User: The target is a cold shock domain-containing protein from Actinomycetes.

Target sequence: MADGNSTGRIDGVVEWFDAEQGWGALSSVETPGGCFVHFSAIATDGYRALAAGQRVRFVAEHLDFLQDGYSYRAVRVIPSELRGTQASSRNITSE

Starting nanobody, numbered sequentially along the chain: QVQLVESGGGLVQPGGSLRLSCAASGFFFNYMWMNWVRQPPGKGLEWVSDINADGDSTTYADSVEGRFTIIRDNDKKMVYLQMTSLKTEDTAVYYCARGRRMSRNGGVVAGLSYEGQGTQVTVSS

Backbone model:
Amino acid sequence: MADGNSTGRIDGVVEWFDAEQGWGALSSVETPGGCFVHFSAIATDGYRALAAGQRVRFVAEHLDFLQDGYSYRAVRVIPSELRGTQASSRNITSE
Amino acid sequence: QVQLVESGGGLVQPGGSLRLSCAASGFFFNYMWMNWVRQPPGKGLEWVSDINADGDSTTYADSVEGRFTIIRDNDKKMVYLQMTSLKTEDTAVYYCARGRRMSRNGGVVAGLSYEGQGTQVTVSS
């Protein structure tokens, strides 16, 4: 599945995303140092943006040289439903 | 490290032409809007032109439209400014900058990042 410098599909979390500039960073144990993400890599039909804390699955490419301080670039990002900080009332259960 | 290195400036007579170059490294150039901005003597920075990441959309300040052409080469990580019909009012230090201009009052370079020393263009008889 991985092609040369690419990972397979891995799990991660959005560290931050600047919607005006259209880019940010993902965090995963499989991409040490962080992973650059541009909005064009986001696999969605609608508005392409991410939110900090949002869970994602993604494919990353390892870079030969640091770019903006990152060794990885996201090739494709599949966002999950928002959890944690944005939906805390629905995620608090007592069963 | 992010680097932007401008070159190609010089002294030219009114009506002349110059081509400025900007060599980019250390950042994801192919994803970024690129810009030229300039600082005339004794004045603040003024935006000149931008080009989107794919190179298929360009815009220009009114004062340079029709005379200047912004071009990019994503394989070489270069941005160019082809200047023709130069006027004394074009005298300035020219900088390339990355990013999209923030949607505000125009003319201001808010939201742009410029790192280089710039290149001097002097249009004089």

Reply: All structures and binding outcomes here are predictions from modeled complexes, not measurements.

User: What do the binder replacements M32->R in CDR1 and G99->N in CDR3 do?

Reply: The starting design, our reference, has no reliable placement on the target, so its contacts are unknown. This variant is predicted to bind worse. It cannot be placed reliably either, leaving the loss unexplained.

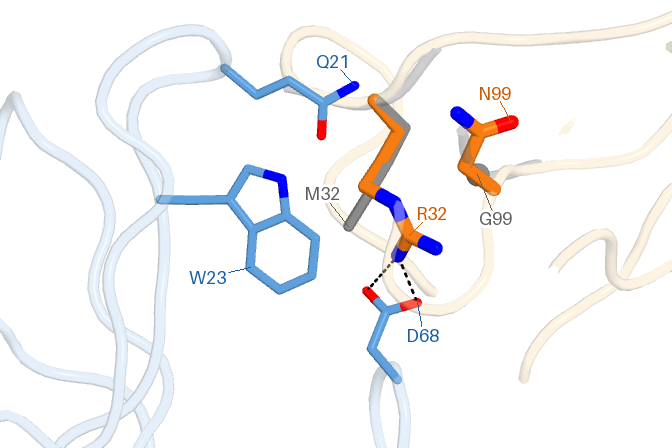
Binder M32->R and G99->N with target Q21, W23 and D68, showing old side chains in gray, new ones in orange and target residues in blue. The close-ups each come from a single predicted structure, whose polar contacts are dashed; the text counts only contacts that most of the models share.

User: What about M32->F with R100->G?

Reply: Adding a ring to CDR1 while removing a charge from CDR3 comes out behind in the prediction. No dependable pose emerges to say why.

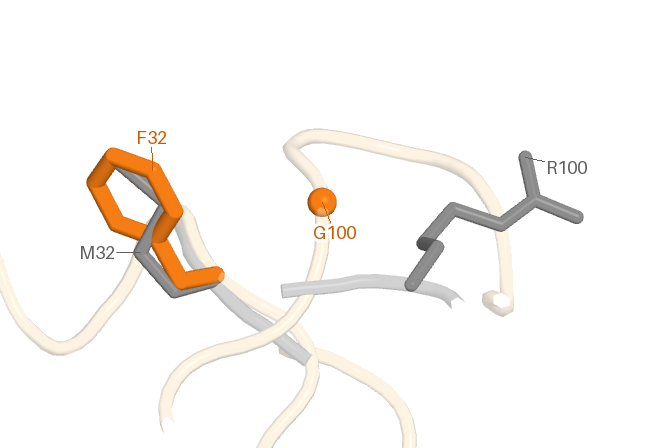
Binder M32->F and R100->G, with no target residue close enough to draw.

User: And tyrosines in both loops, F27->Y and R100->Y?

Reply: One adds a hydroxyl, and the other trades charge for a ring. The predicted effect is negative, with the contacts still unresolved.

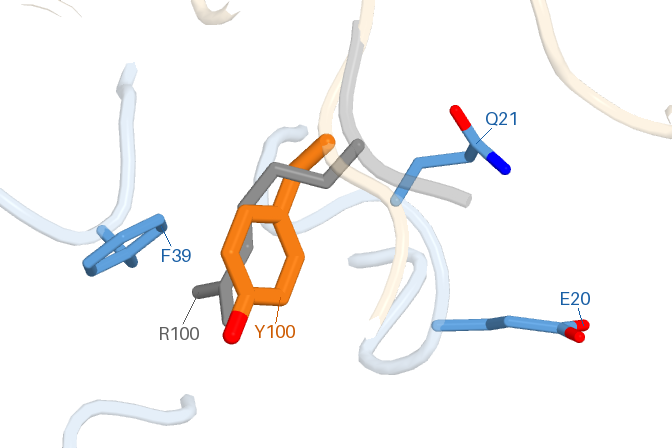
Binder R100->Y with target E20, Q21 and F39.

User: How do Y31->F and G111->V fare?

Reply: CDR1 loses a hydroxyl and CDR3 a flexible glycine. The result is a poorer predicted binder whose placement remains uncertain.

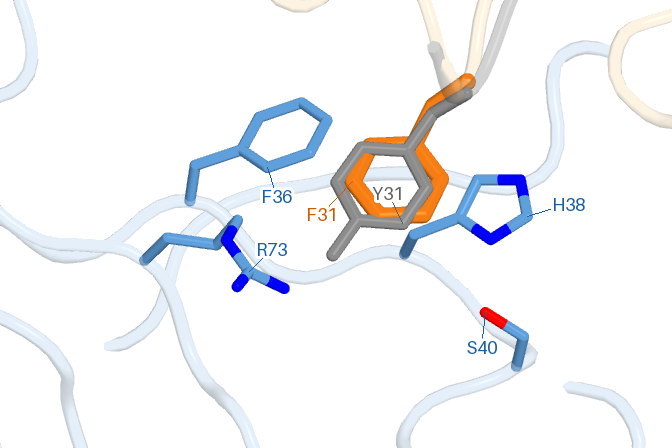
Binder Y31->F with target F36, H38, S40 and R73.

User: What happens with F27->I and Y31->D?

Reply: Two CDR1 rings give way to a branched side chain and an acid. This trial comes out behind in the prediction, without a trustworthy interface to interpret.

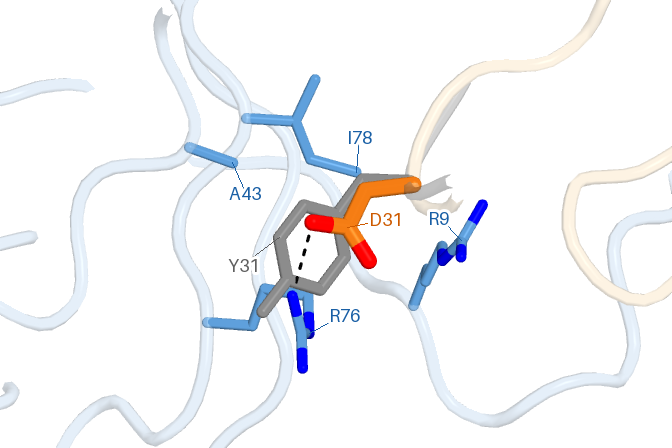
Binder Y31->D with target R9, A43, R76 and I78.

User: How about M32->F, M102->S, V108->S and V109->L?

Reply: CDR1 gains a ring while CDR3 becomes more polar overall. The combination is predicted to bind worse, and its pose is too uncertain to suggest a cause.

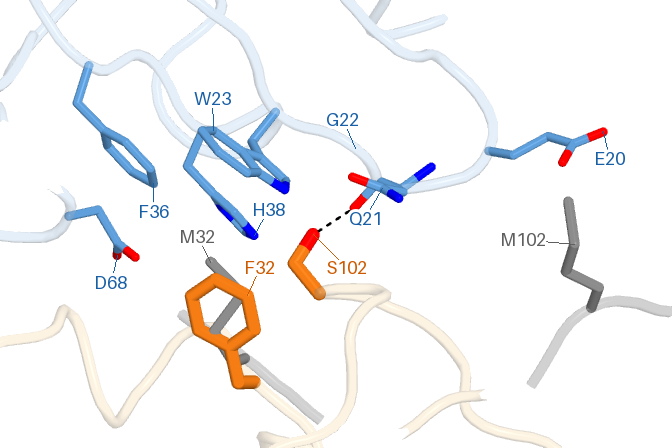
Binder M32->F and M102->S with target residues including E20, Q21, W23 and F36.

User: And F28->Y with Y31->F?

Reply: This effectively moves a hydroxyl between CDR1 rings. The predicted effect is negative, and where either ring sits on the target is unclear.

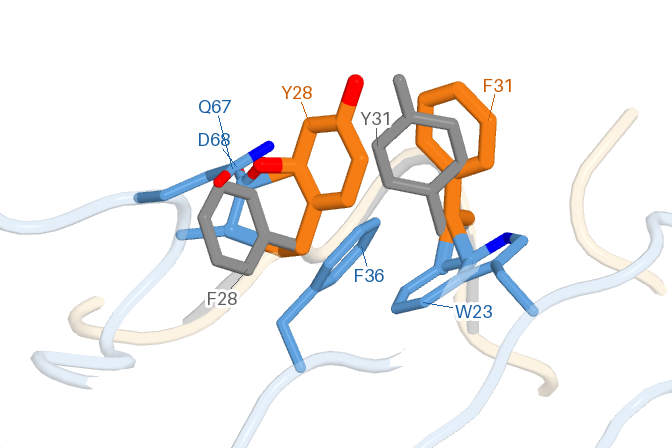
Binder F28->Y and Y31->F with target W23, F36, Q67 and D68.

User: What do F28->W and G111->L give?

Reply: Extra bulk in both loops gives a poorer predicted binder, again lacking a settled pose.

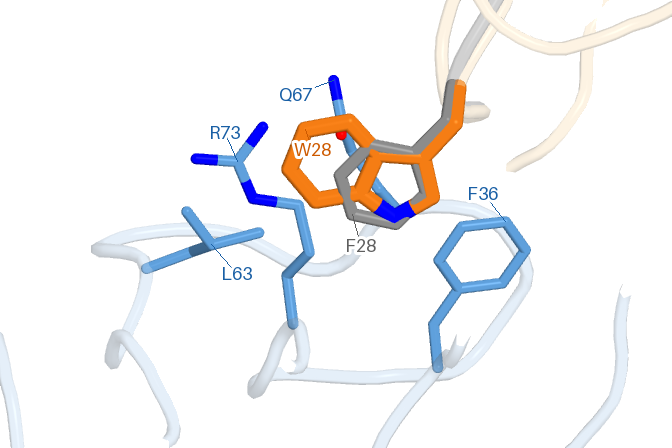
Binder F28->W with target F36, L63, Q67 and R73.

User: What about G26->H, Y31->W, R98->H and G111->S?

Reply: Two glycines gain side chains, a ring grows, and the base of CDR3 loses an arginine. In the prediction this comes out behind, with no reliable contacts. The start remains the reference.

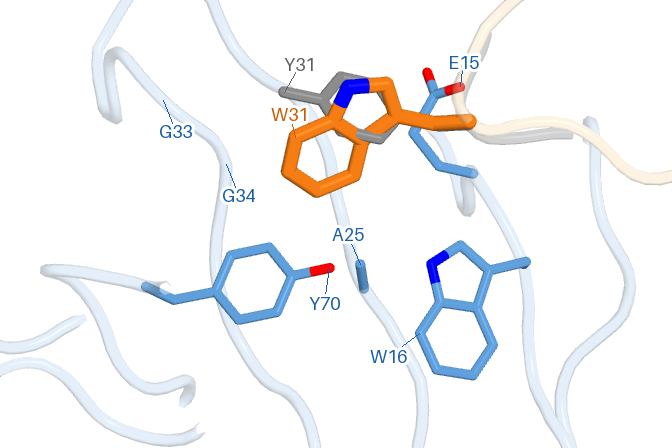
Binder Y31->W with target residues including E15, W16 and Y70.

User: How do G26->K and M102->R fare?

Reply: Each loop gains a positive charge where the old residue has no known partner. The variant is predicted to bind better and becomes the reference.

An interface can now be read. The backbone of binder K26 hydrogen-bonds to that of target D68. Binder R102 forms salt bridges with target D18 and E20 and rests against E20. Matching this acidic patch plausibly helps settle the pose, though neither replacement is tested alone.

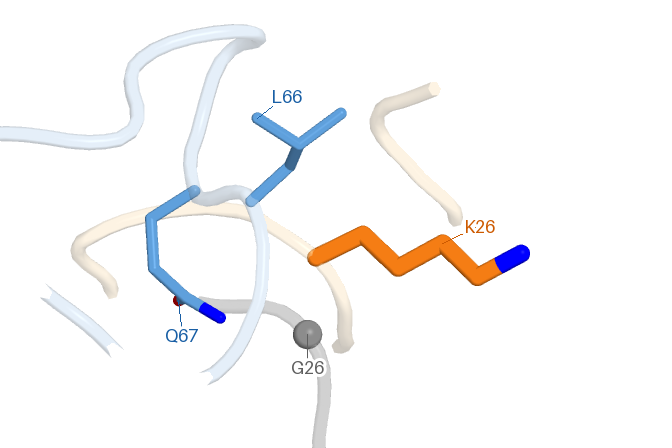
Binder G26->K with target L66 and Q67.

User: From there, what do F28->G and S103->K do?

Reply: Binder F28 nestles against target F36, L63, Q67, D68 and R73, while binder S103 hydrogen-bonds to target E20. The predicted effect is strongly negative, so the reference stands.

The variant has no dependable pose. Removing the ring probably sacrifices broad packing, and lysine, despite its complementary charge, may be too long to reproduce serine's bond.

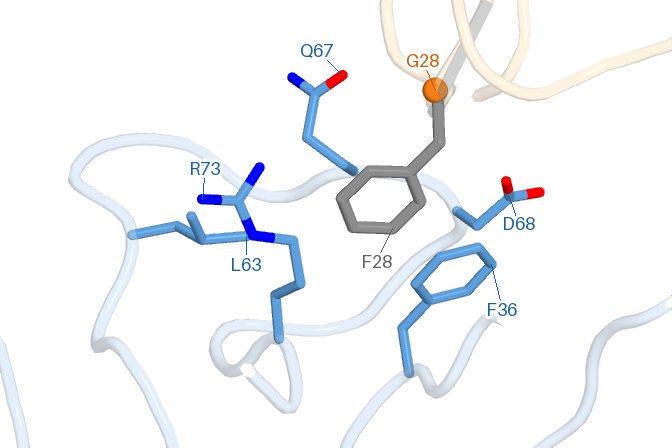
Binder F28->G with target F36, L63, Q67, D68 and R73.

User: And F27->L, M32->D, R100->N and R104->Y?

Reply: Binder F27 and R100 make backbone hydrogen bonds to target Q67 and Q21, respectively. Binder M32 lies against target W23 and F36, and binder R104 forms a salt bridge with target E20. This trial comes out far behind in the prediction and is dropped.

Its contacts cannot be assigned. Burying aspartate's charge against aromatic rings is one likely cost, although the other replacements may contribute.

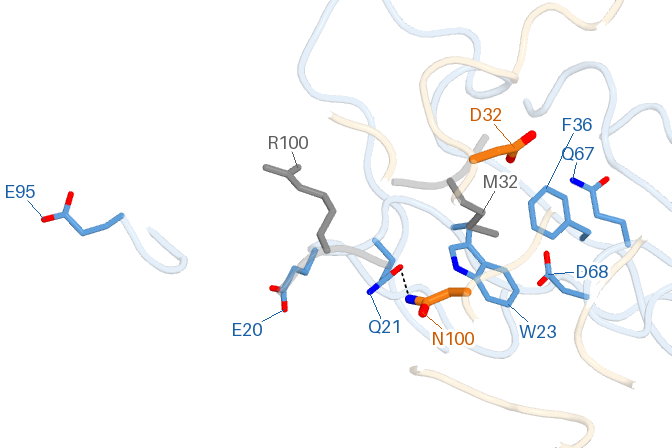
Binder M32->D and R100->N with target residues including Q21, W23 and F36.

User: What happens with M32->F and R104->T?

Reply: Binder M32 still touches target W23 and F36, and binder R104 pairs with target E20. The variant is a far better predicted binder, and both replacements carry forward.

Binder F32 packs against the same rings, while T104 only grazes target E20. Binder F28 trades target F36 for F65 and gains a backbone hydrogen bond to Q67, and binder S103 gains one to target E20. The backbone bonds from binder K26 and F27 to target D68 and Q67 disappear.

A rigid ring may fit the aromatic patch better than flexible methionine. However, M32->F also appears in two losing trials, so any benefit seems to depend on the accompanying residues.

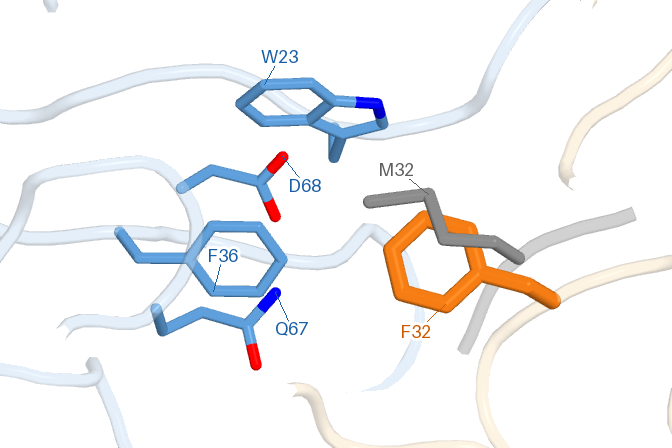
Binder M32->F with target W23, F36, Q67 and D68.

User: How about K26->G, F32->M, R102->F and S103->D?

Reply: Binder K26 just brushes target F65 and L66, and binder F32 sits against target W23 and F36. Binder R102 forms salt bridges with target D18 and E20, and binder S103 hydrogen-bonds to that same glutamate. The variant is predicted to bind much worse, leaving the reference unchanged.

No reliable pose remains. Removing a positive charge and adding an acid beside target E20 probably creates repulsion, and losing the ring at binder position 32 may compound it.

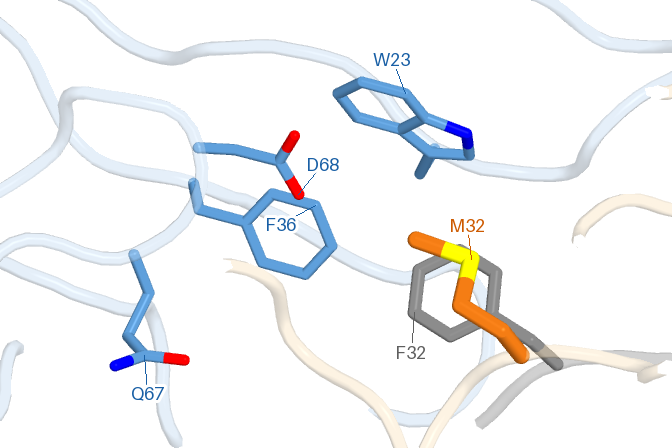
Binder F32->M with target W23, F36, Q67 and D68.

User: What do Y31->F, R101->G, T104->R and V108->S give?

Reply: Binder Y31 packs against target F36, H38 and R73, with a backbone hydrogen bond to H38 and another hydrogen bond to R73. Binder T104 scarcely reaches target E20, and binder R101 and V108 have no consistent partners. This combination comes out ahead in the prediction and becomes the reference.

Binder F31 keeps the packing and backbone bond but loses the hydrogen bond to target R73. Binder G101 makes backbone hydrogen bonds to target Q21 and H38. Binder R102 gives up its salt bridges, gaining a backbone bond with target Q21 and packing against F39. Binder R100 now leans on target Q21 instead of bonding to it, while binder R104 and S108 make no lasting contact.

Glycine's flexibility may let the CDR3 backbone fit the target more closely. That is an inference, since four positions change together.

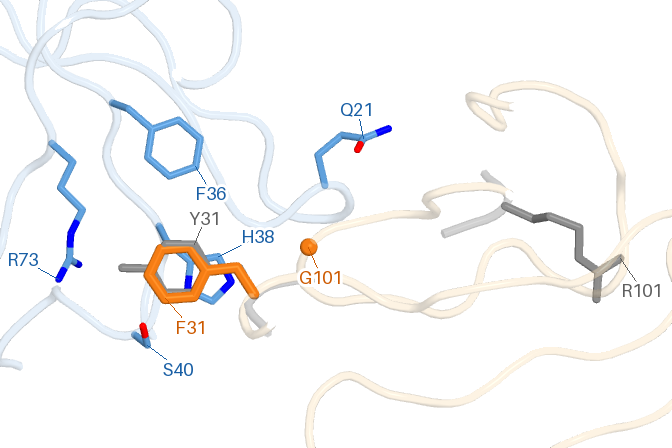
Binder Y31->F and R101->G with target Q21, F36, H38, S40 and R73.

User: And F28->W with R102->L?

Reply: Binder F28 contacts target L63, F65, Q67 and R73, with a backbone hydrogen bond to Q67. Binder R102 lies against target F39 and Y47, and hydrogen-bonds to Y47 and the backbones of Q21 and R48. The predicted effect is strongly negative, so neither replacement is kept.

The placement becomes uncertain again. Tryptophan may not fit a site that suits phenylalanine, and leucine lacks arginine's reach and side-chain hydrogen bonds. Either could account for the loss.

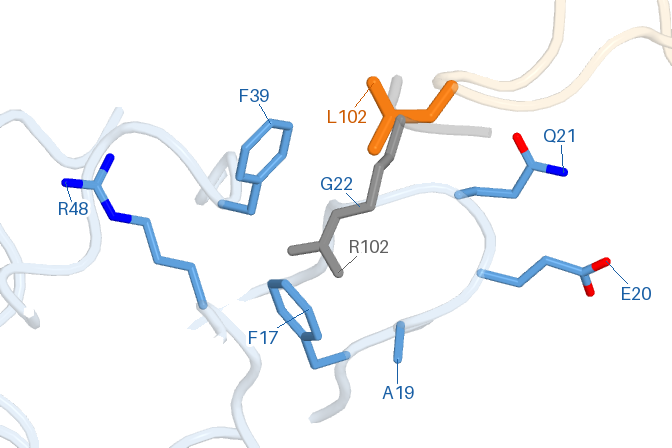
Binder R102->L with target residues including E20, Q21, F39 and R48.

User: Which design is best overall?

Reply: The one carrying G26->K, Y31->F, M32->F, R101->G, M102->R and V108->S. It is predicted to bind far better than the start, and its interface is modeled with confidence.

Final sequence: QVQLVESGGGLVQPGGSLRLSCAASKFFFNFFWMNWVRQPPGKGLEWVSDINADGDSTTYADSVEGRFTIIRDNDKKMVYLQMTSLKTEDTAVYYCARGRGRSRNGGSVAGLSYEGQGTQVTVSS

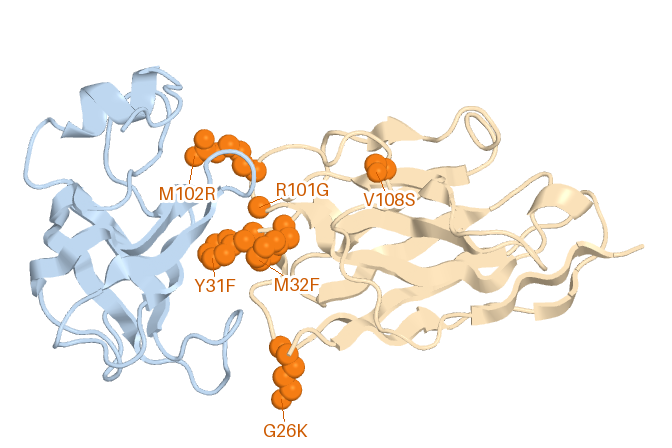
The whole final complex, with the target in pale blue, the binder in pale orange and side chains that differ from the start as orange spheres.

User: What does this target want from a binder?

Reply: In CDR1, the predictions favor phenylalanines against the target's largely aromatic surface. Binder F28 meets target L63 and F65, binder F31 meets target F36, H38 and R73, and binder F32, when introduced, meets target W23 and F36. The hydroxyl at position 31 seems dispensable in the final setting, though Y31->F also occurs in two losing trials.

In CDR3, they favor a polar loop that hydrogen-bonds along target E20 and Q21, with R100 for packing, a flexible G101 and a small, hydroxyl-bearing S103. Binder R98 supplies a salt bridge to target D68. Arginine seems to suit binder position 102 because it can either pair with acids or, as in the final design, pack and hydrogen-bond around target F39 and Y47.

The predictions argue against shrinking or enlarging binder F28, putting charge at positions 32 or 103, and replacing R100 or R102. Every trial combines replacements, so these preferences are inferred from groups of changes and their modeled contacts.